Side-Chain Edits to a Nanobody Directed at Prp

The target was the ribosomal processing cysteine protease Prp from Bacillota.

Target sequence: MIKVQIKRNNKYITQIKIKGHAQFGEYGKDLVCAGVSAVATGICNTLAKKGFLEEKKCAIILKNGNIMIDVYENDEVMQVILETLVISLESFTEDYHQYIKITYEEE

Starting nanobody, numbered sequentially along the chain: QVKLQESGGGLVQPGGSLRLSCASSVPLSSLLRIGWYRQAPGKQRELVAGINFLRMIKYADSVKGRFTISRDDAKNTVFLQMNSLTTEDTAVYYCNADLLDFGGDDDYWGQGTQVTVSS

Predicted complex (target, then binder):
């Protein structure tokens, strides 16, 4: 199951974690993993190309298929990009709830 | 797998200072972020300060300029220097850590240390 944790402070996203277990041979899970990877990679590349990593406004960790985006200085454009990631992940839960779970936490 | 032990809490007068410590059972270099949350009675737990493995630091707005987070990698310990304390800083303070390798639980929490600011 892919596990997504989203942390917010006063509606602003402060952290996104995406953790996945691949269980090979199950078509619906393989499809969700590919979709999540494509969306998450595109969003992370966008954050980098906008200079948010270089400006130290956020940090991105990619390890063993897991992703963490941690926000250190808020920015309105960054939040639109992060909300796009959240909305994209939420769209998978409607049809694939057995393969992806999203949790929300205030901090 | 990760154990965090807070210390340094106590009773202090308004305007006073305290230094909290959080000892980690693992090297700090293996953590994505380590820091401090606090929870006052009847309130939601809030982030106070965090420091990541790149030494990027964030603070809650309510503590900026008064609190300083630091880390000693040789001692596997993170500190929170708390100056100019007010009664609004009264809370249980918890150490919290994220792992770099994602191999364990999502977050690790200490048991908490009480800070009480009162006359």
């Amino acid at each position: 199951m892919i596990k997504v944790q989203i942390k917010r402070n006063n509606k602003y996203i402060t952290q996104i974690k995406i953790k996945g277990h691949a269980q090979f041979g199950e078509y619906g899970k393989d499809l969700v993993c590919a979709g999540v990877s494509a969306v998450a990679t595109g969003i992370c590349n966008t954050l980098a190309k906008k200079g948010f990593l270089e400006e130290k406004k956020c940090a991105i960790i990619l390890k063993n298929g897991n992703i963490m985006i941690d926000v250190y200085e808020n920015d309105e454009v960054m939040q639109v990009i992060l909300e796009t990631l959240v909305i994209s992940l939420e769209s998978f839960t409607e049809d694939y709830h057995q393969y992806i779970k999203i949790t929300y936490e205030e901090e | 797998q990760v154990k965090l032990q807070e210390s340094g809490g106590g009773l202090v007068q308004p305007g006073g200072s305290l230094r909290l410590s959080c000892a980690s059972s693992v090297p700090l270099s293996s953590l994505l972020r380590i820091g401090w949350y606090r929870q006052a009675p009847g309130k939601q737990r809030e982030l106070v300060a965090g420091i990541n493995f790149l030494r990027m630091i964030k603070y809650a707005d309510s503590v900026k300029g008064r609190f300083t987070i630091s880390r000693d990698d040789a001692k596997n310990t993170v500190f929170l220097q708390m100056n100019s304390l007010t009664t609004e800083d009264t809370a249980v303070y918890y150490c919290n850590a994220d792992l770099l390798d994602f191999g364990g639980d999502d977050d690790y929490w200490g048991q908490g240390t009480q800070v009480t600011v009162s006359s």

All structures and outcomes are computed predictions, untested by experiment.

1. The first variant combined D98S and F102V in the binder's CDR3. D98 had hydrogen-bonded to target Q15 and formed a salt bridge with K17, while F102 had rested against target N66, I67 and M68. This variant was predicted to bind far worse, and the starting design was retained. No reliable pose emerged to show which edit was responsible.

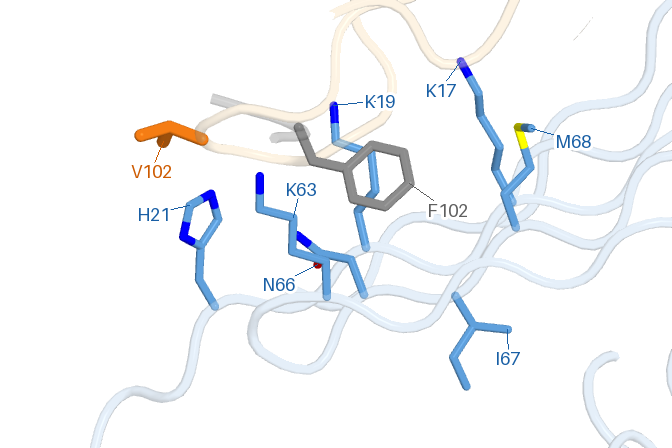
F102V laid onto the earlier pose near target N66, I67 and M68, with the old side chain gray, the new one orange and target residues blue. The close-ups each come from a single predicted structure, whose polar contacts are dashed; the discussion ignores those that don't recur across predictions.

2. L32V shortened a CDR1 residue lying against target I61 and M68, and F102S removed the ring beside target N66, I67 and M68. With these edits adopted, the target was expected to be held more tightly, and both were kept. V32 preserved its contacts and S102 made no steady ones, but binder L100 gained packing against target K17 and I61 and a backbone hydrogen bond to N66. The smaller residues may have let this leucine settle in.

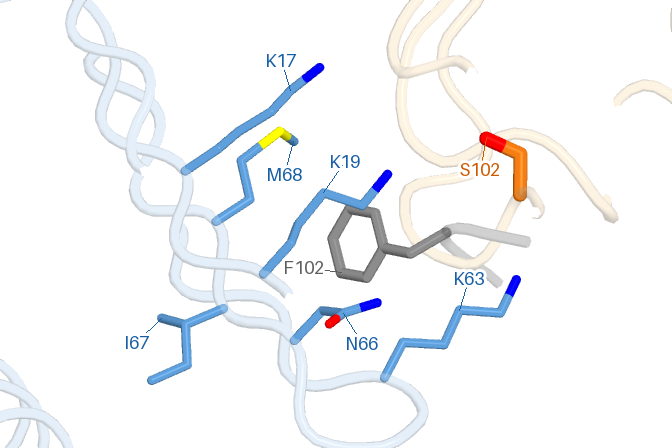
F102S beside target N66, I67 and M68.

3. M56L altered a CDR2 methionine touching target K56, A59 and Y72, and L100I reshaped the leucine nestled among target K17, I61, K63, N66, I67 and M68. The prediction flagged an affinity loss against the best design so far, and neither edit was kept. L56 lost target A59, while I100 gained target K19 but lost I61 and I67. Both replacements branch nearer the backbone, which probably limited their reach.

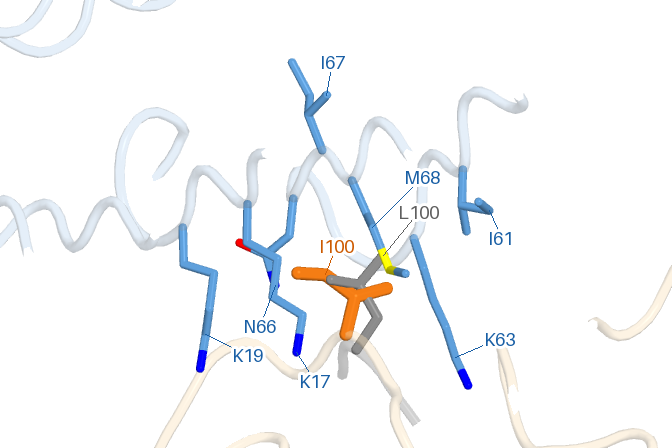
L100I among target I61, I67 and M68.

4. L99N and S102N placed amides in CDR3, where L99 had only grazed target K63 and S102 had lacked a steady partner. The sequence containing them was computed to bind more tightly and became the best design so far. N99 made a backbone hydrogen bond to target K63, and N102 a hydrogen bond to target N66. Two underused positions thus appeared to help anchor the loop.

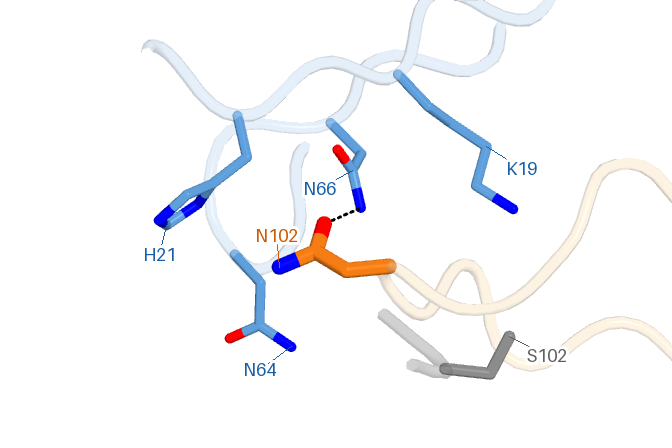
S102N near target N64 and N66, with the old binder laid onto the new pose.

5. L100E put a charge at the leucine's site by target I61, I67 and M68, and N102G removed the amide bonded to target N66. This variant was predicted to bind far worse and was discarded. E100 contacted only target K63, forming a salt bridge, and G102 had no lasting partner. The ion pair was probably poor compensation for broad nonpolar packing.

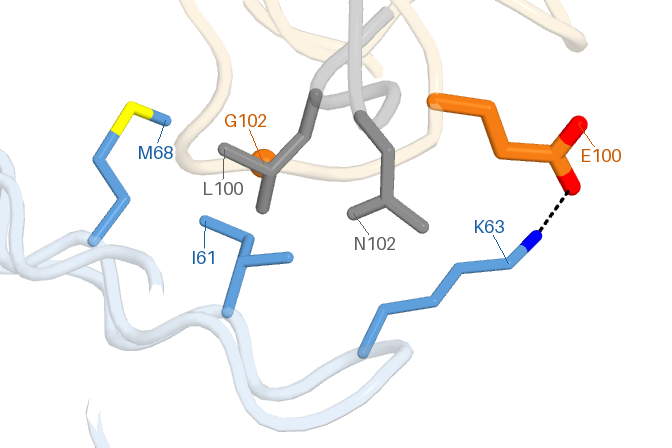
L100E and N102G with target I61, K63 and M68, the old binder laid onto the new pose.

6. F53V trimmed a CDR2 ring lying on target I61, and D98R reversed the charge of a residue paired with target K17 and touching M68. Had they been adopted, the predicted hold on the target would have been far weaker. The variant could not be placed with confidence. Repulsion between arginine and target K17 was plausible, although F53V may also have contributed.

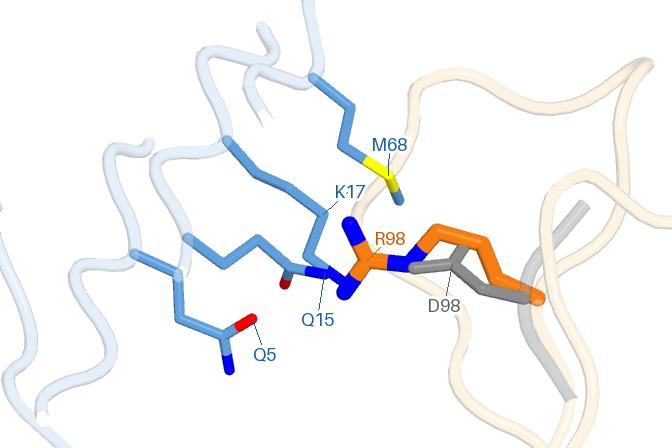
D98R laid onto the earlier pose near target Q15, K17 and M68.

7. K58L in CDR2 was paired with G104Y in CDR3. K58 had formed a salt bridge with target D70, hydrogen-bonded to the V71 backbone and leaned on Y72; the G104 backbone had bonded to target K19. Modelling signalled an affinity loss, and the pair was dropped. Y104 kept its bond and added contact with target K3, but L58 retained only target Y72. Losing the lysine's amino group was the likelier cost.

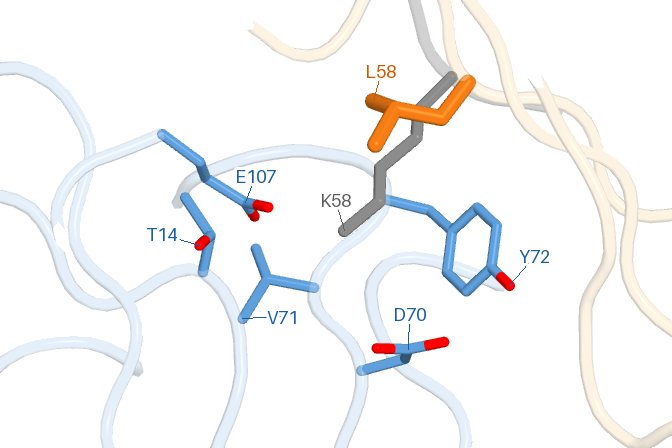
K58L beside target D70, V71 and Y72.

8. D98N neutralized the aspartate paired with target K17, and L100S shrank the leucine covering target I61, I67 and M68. The resulting sequence bound far more loosely in the prediction and was set aside. N98 only brushed target K17, as S100 did target K63. New backbone hydrogen bonds elsewhere in CDR3 apparently could not replace the lost packing, though the edits were not tested separately.

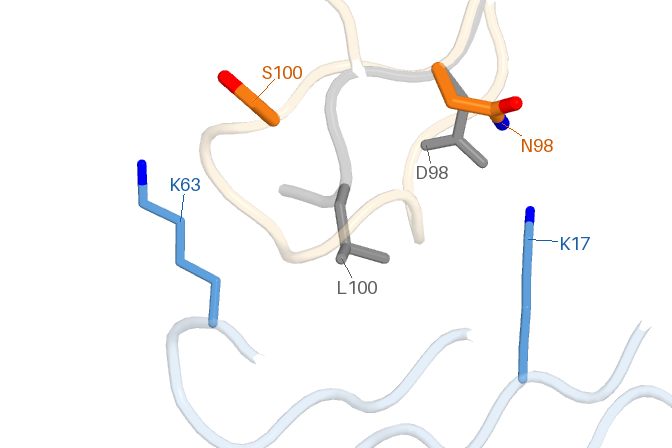
L100S and D98N near target K17 and K63, with the old binder laid onto the new pose.

9. D98R again replaced the partner of target K17, now alongside D106Y at a CDR3 position without steady contacts. The variant was predicted to bind far worse and was not kept. It yielded no dependable pose, as with the earlier arginine variant, suggesting that a long cation at binder position 98 suited this lysine-rich surface poorly.

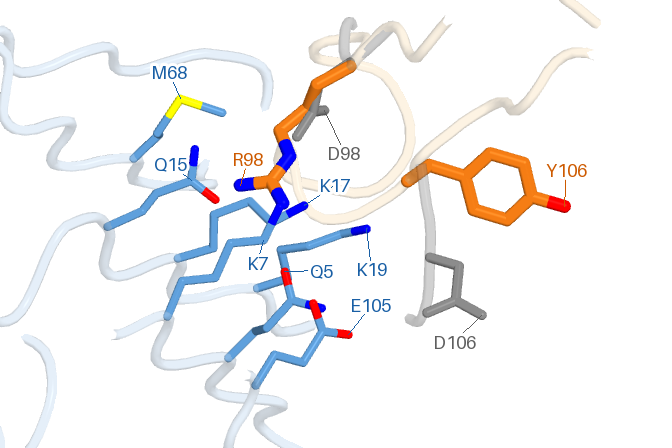
D98R and D106Y laid onto the earlier pose near target K7, K17 and K19.

10. K58V removed the lysine engaging target D70, V71 and Y72, and N102Q lengthened the amide bonded to target N66. Adopting them was expected to weaken the hold on the target, so neither was retained. V58 touched only target Y72, while Q102 skimmed target G20, H21, N64 and N66 without the hydrogen bond. Lost polar contacts at either site could explain the decline.

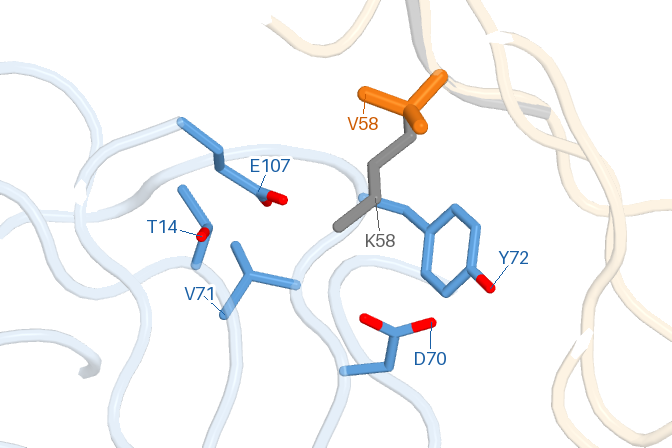
K58V beside target D70, V71 and Y72.

11. L100N put a similarly sized polar residue in place of the leucine on target I61, I67 and M68, and D106R replaced an aspartate with no stable partner. A loss of affinity was flagged computationally, and the edits were dropped. N100 stayed near the leucine's partners but scarcely touched them, and R106 remained unengaged. Size without hydrophobicity seemed insufficient at position 100.

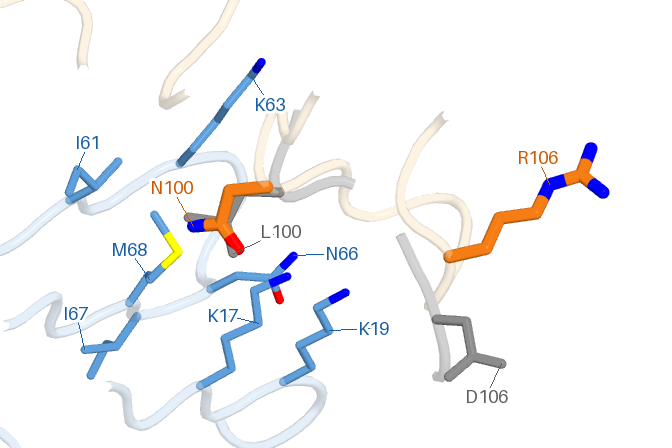
L100N and D106R with target K17, K19, I61 and M68.

12. V32L restored the original leucine beside target I61 and M68. D101Y replaced a CDR3 aspartate that had a salt bridge to target K63 and a backbone hydrogen bond to K19. The sequence containing both was modelled as binding far more loosely and was discarded. L32 kept the same partners, whereas Y101 only grazed target K19, K63 and N66. Binder N99 and L100 also lost their hold on target K63, suggesting that the aspartate had helped position that lysine.

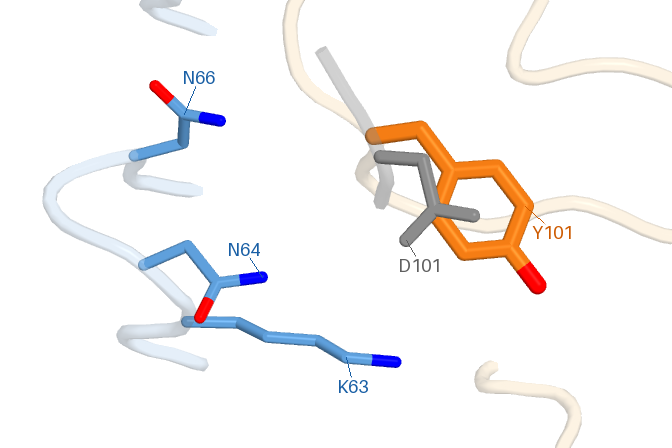
D101Y near target K63, N64 and N66.

13. V32I enlarged the valine against target I61 and M68, and D98N neutralized the aspartate paired with target K17, this time with binder L100 intact. The variant was predicted to bind better and became the best design so far. I32 kept its partners, and N98 hydrogen-bonded to target Q15 and K17. That lysine also gained a backbone hydrogen bond from binder N99 and a salt bridge with binder D106. This rearranged network may have produced the gain, although the isoleucine could share the credit.

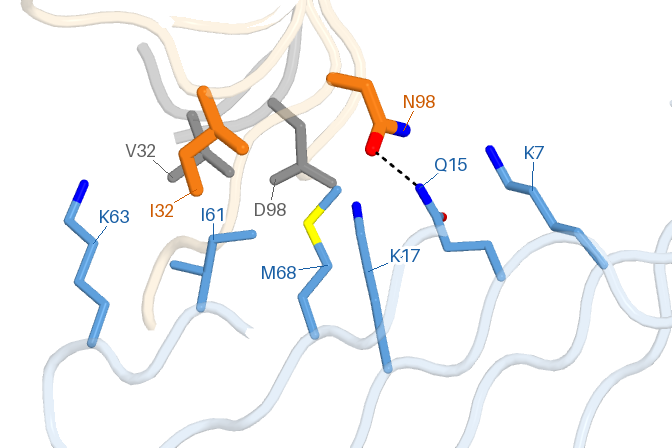
D98N and V32I with target Q15, K17, I61 and M68.

14. N98H replaced the amide bonded to target Q15 and K17, and L100I altered the leucine whose partners included target I61 and I67. Had these been adopted, the target would have been held far more weakly, according to the prediction. H98 kept target Q15 and touched M68 but lost the bond to K17. I100 again missed target I61 and I67, suggesting that shape mattered there as well as hydrophobicity.

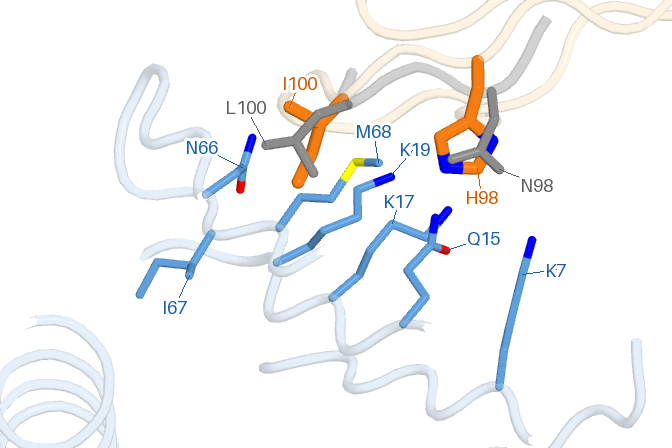
L100I and N98H with target Q15, K17, I67 and M68.

15. R33N removed a CDR1 arginine that had paired with target D70 while lying near the like-charged K7, and N98L removed the amide bonded to target Q15 and K17. The calculation flagged a large affinity loss, and neither was kept. N33 hydrogen-bonded to target D70 and Y72, while L98 touched only target M68. Any relief of repulsion was probably outweighed by the lost salt bridge and hydrogen bonds.

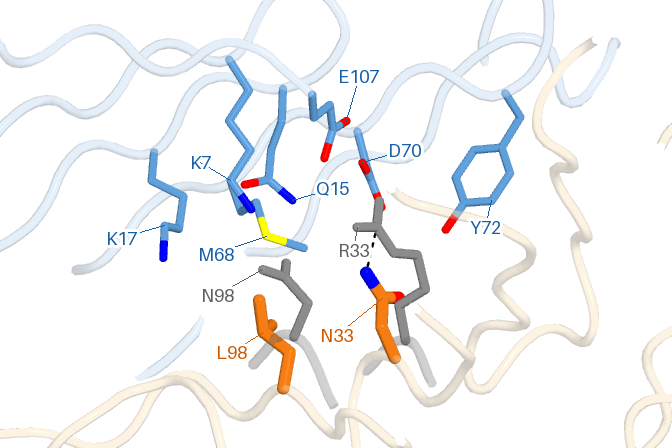
R33N and N98L with target K7, Q15, K17, M68 and D70.

16. K58Y replaced the lysine engaging target D70, V71 and Y72, and D106E lengthened the aspartate now bridging target K17 and K19. This sequence was computed to bind far more loosely and was set aside. Y58 retained only target Y72, and E106 hardly reached either lysine. Salt bridges vanished at both sites, suggesting that geometry mattered even where charge was conserved.

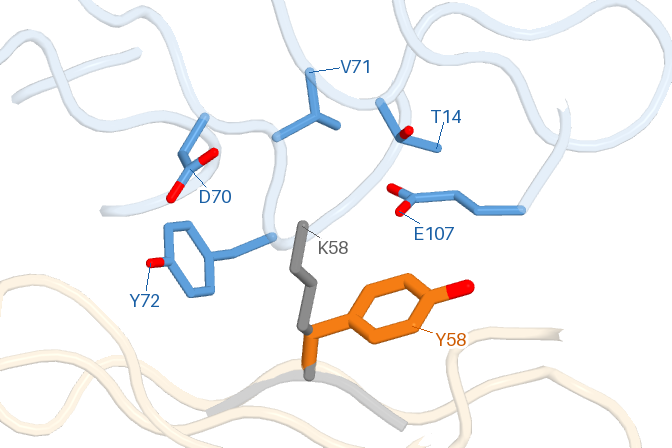
K58Y beside target D70, V71 and Y72.

17. M56L changed the methionine lying across target K56, C58, A59 and Y72, and D106I removed the carboxylate paired with target K17 and K19. The variant was predicted to bind far worse and was discarded. Without a trustworthy pose, lost packing and lost charge pairing remained conjectures.

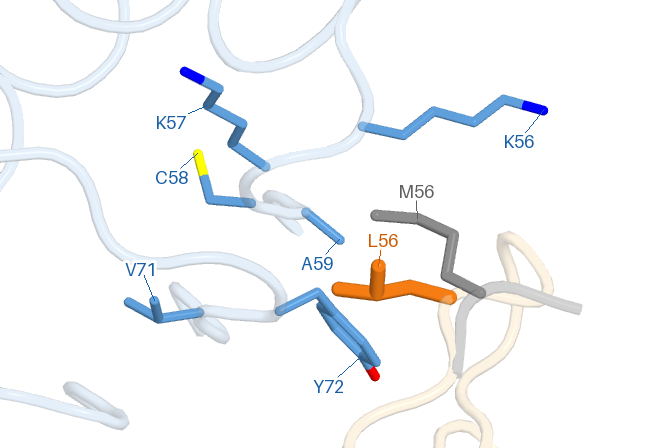
M56L laid onto the earlier pose near target K56, C58, A59 and Y72.

18. N99G and D107G introduced glycines into CDR3, where the N99 backbone had bonded to target K17 and D107 had paired with target K7. Their adoption was expected to weaken the hold on the target greatly, so neither was carried forward. The pose shifted, neither glycine made steady contact, and binder L100 and D101 also lost interactions. Added flexibility and a missing salt bridge may together have unsettled the loop.

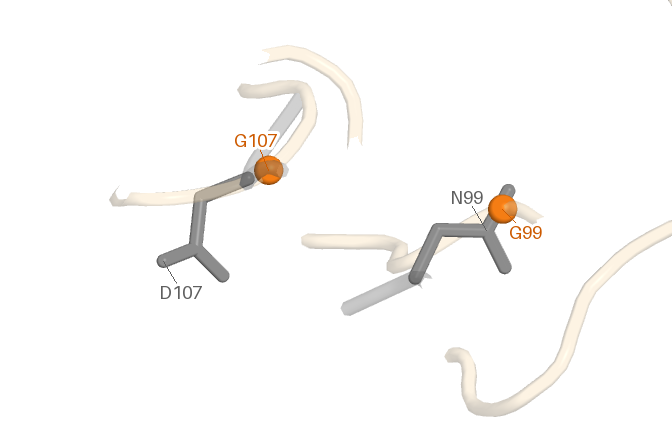
N99G and D107G, with the old binder laid onto the new pose and no target residue near enough to draw.

19. N102E replaced the amide bonded to target N66, and D106Y replaced the aspartate between target K17 and K19. The sequence containing them bound far more loosely in the model and was not kept. E102 merely brushed target K19, while Y106 lay against both lysines. Aromatic packing apparently did not make up for the lost polar contacts.

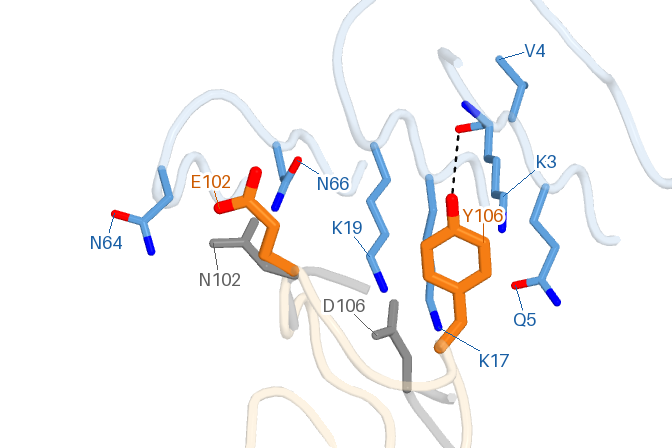
D106Y and N102E with target K17, K19 and N66.

The best design overall was variant 13, which differed from the start by L32I, D98N, L99N and F102N. It was predicted to bind far better than the starting nanobody, with a confidently modelled interface.

Final sequence: QVKLQESGGGLVQPGGSLRLSCASSVPLSSLIRIGWYRQAPGKQRELVAGINFLRMIKYADSVKGRFTISRDDAKNTVFLQMNSLTTEDTAVYYCNANNLDNGGDDDYWGQGTQVTVSS

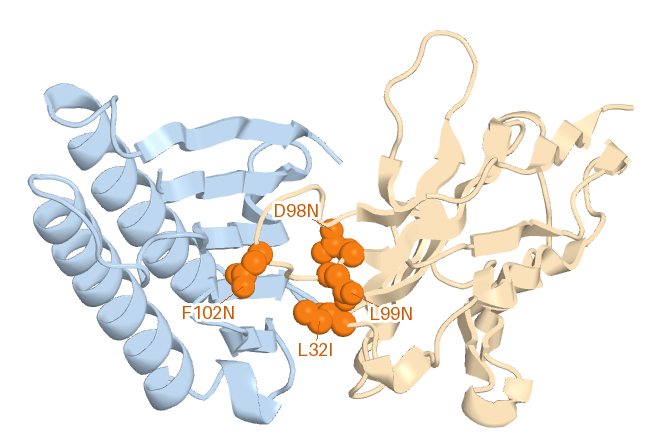
The final complex, with the target pale blue, the binder pale orange and side chains that differ from the start as orange spheres.

Because edits came in pairs, preferences at individual positions remained inferences. The predictions favored a nonpolar centre, with binder L100 on target I61, I67 and M68 and a β-branched residue at binder position 32 nearby. Around it they favored short polar side chains: asparagine at 98 for target Q15 and K17, at 102 for target N66, and at 99, where the backbone made the bond. Complementary charges completed the site, with binder D101, D106 and D107 facing target K63, K17, K19 and K7, and binder R33 and K58 facing target D70. The long, unbranched binder M56 reached target A59 and Y72. The predictions disfavored variants that made position 100 polar or β-branched, placed a bulky or cationic residue at 98, lengthened the side chains of N102 or D106, gave up those charge pairs, or added glycines to CDR3.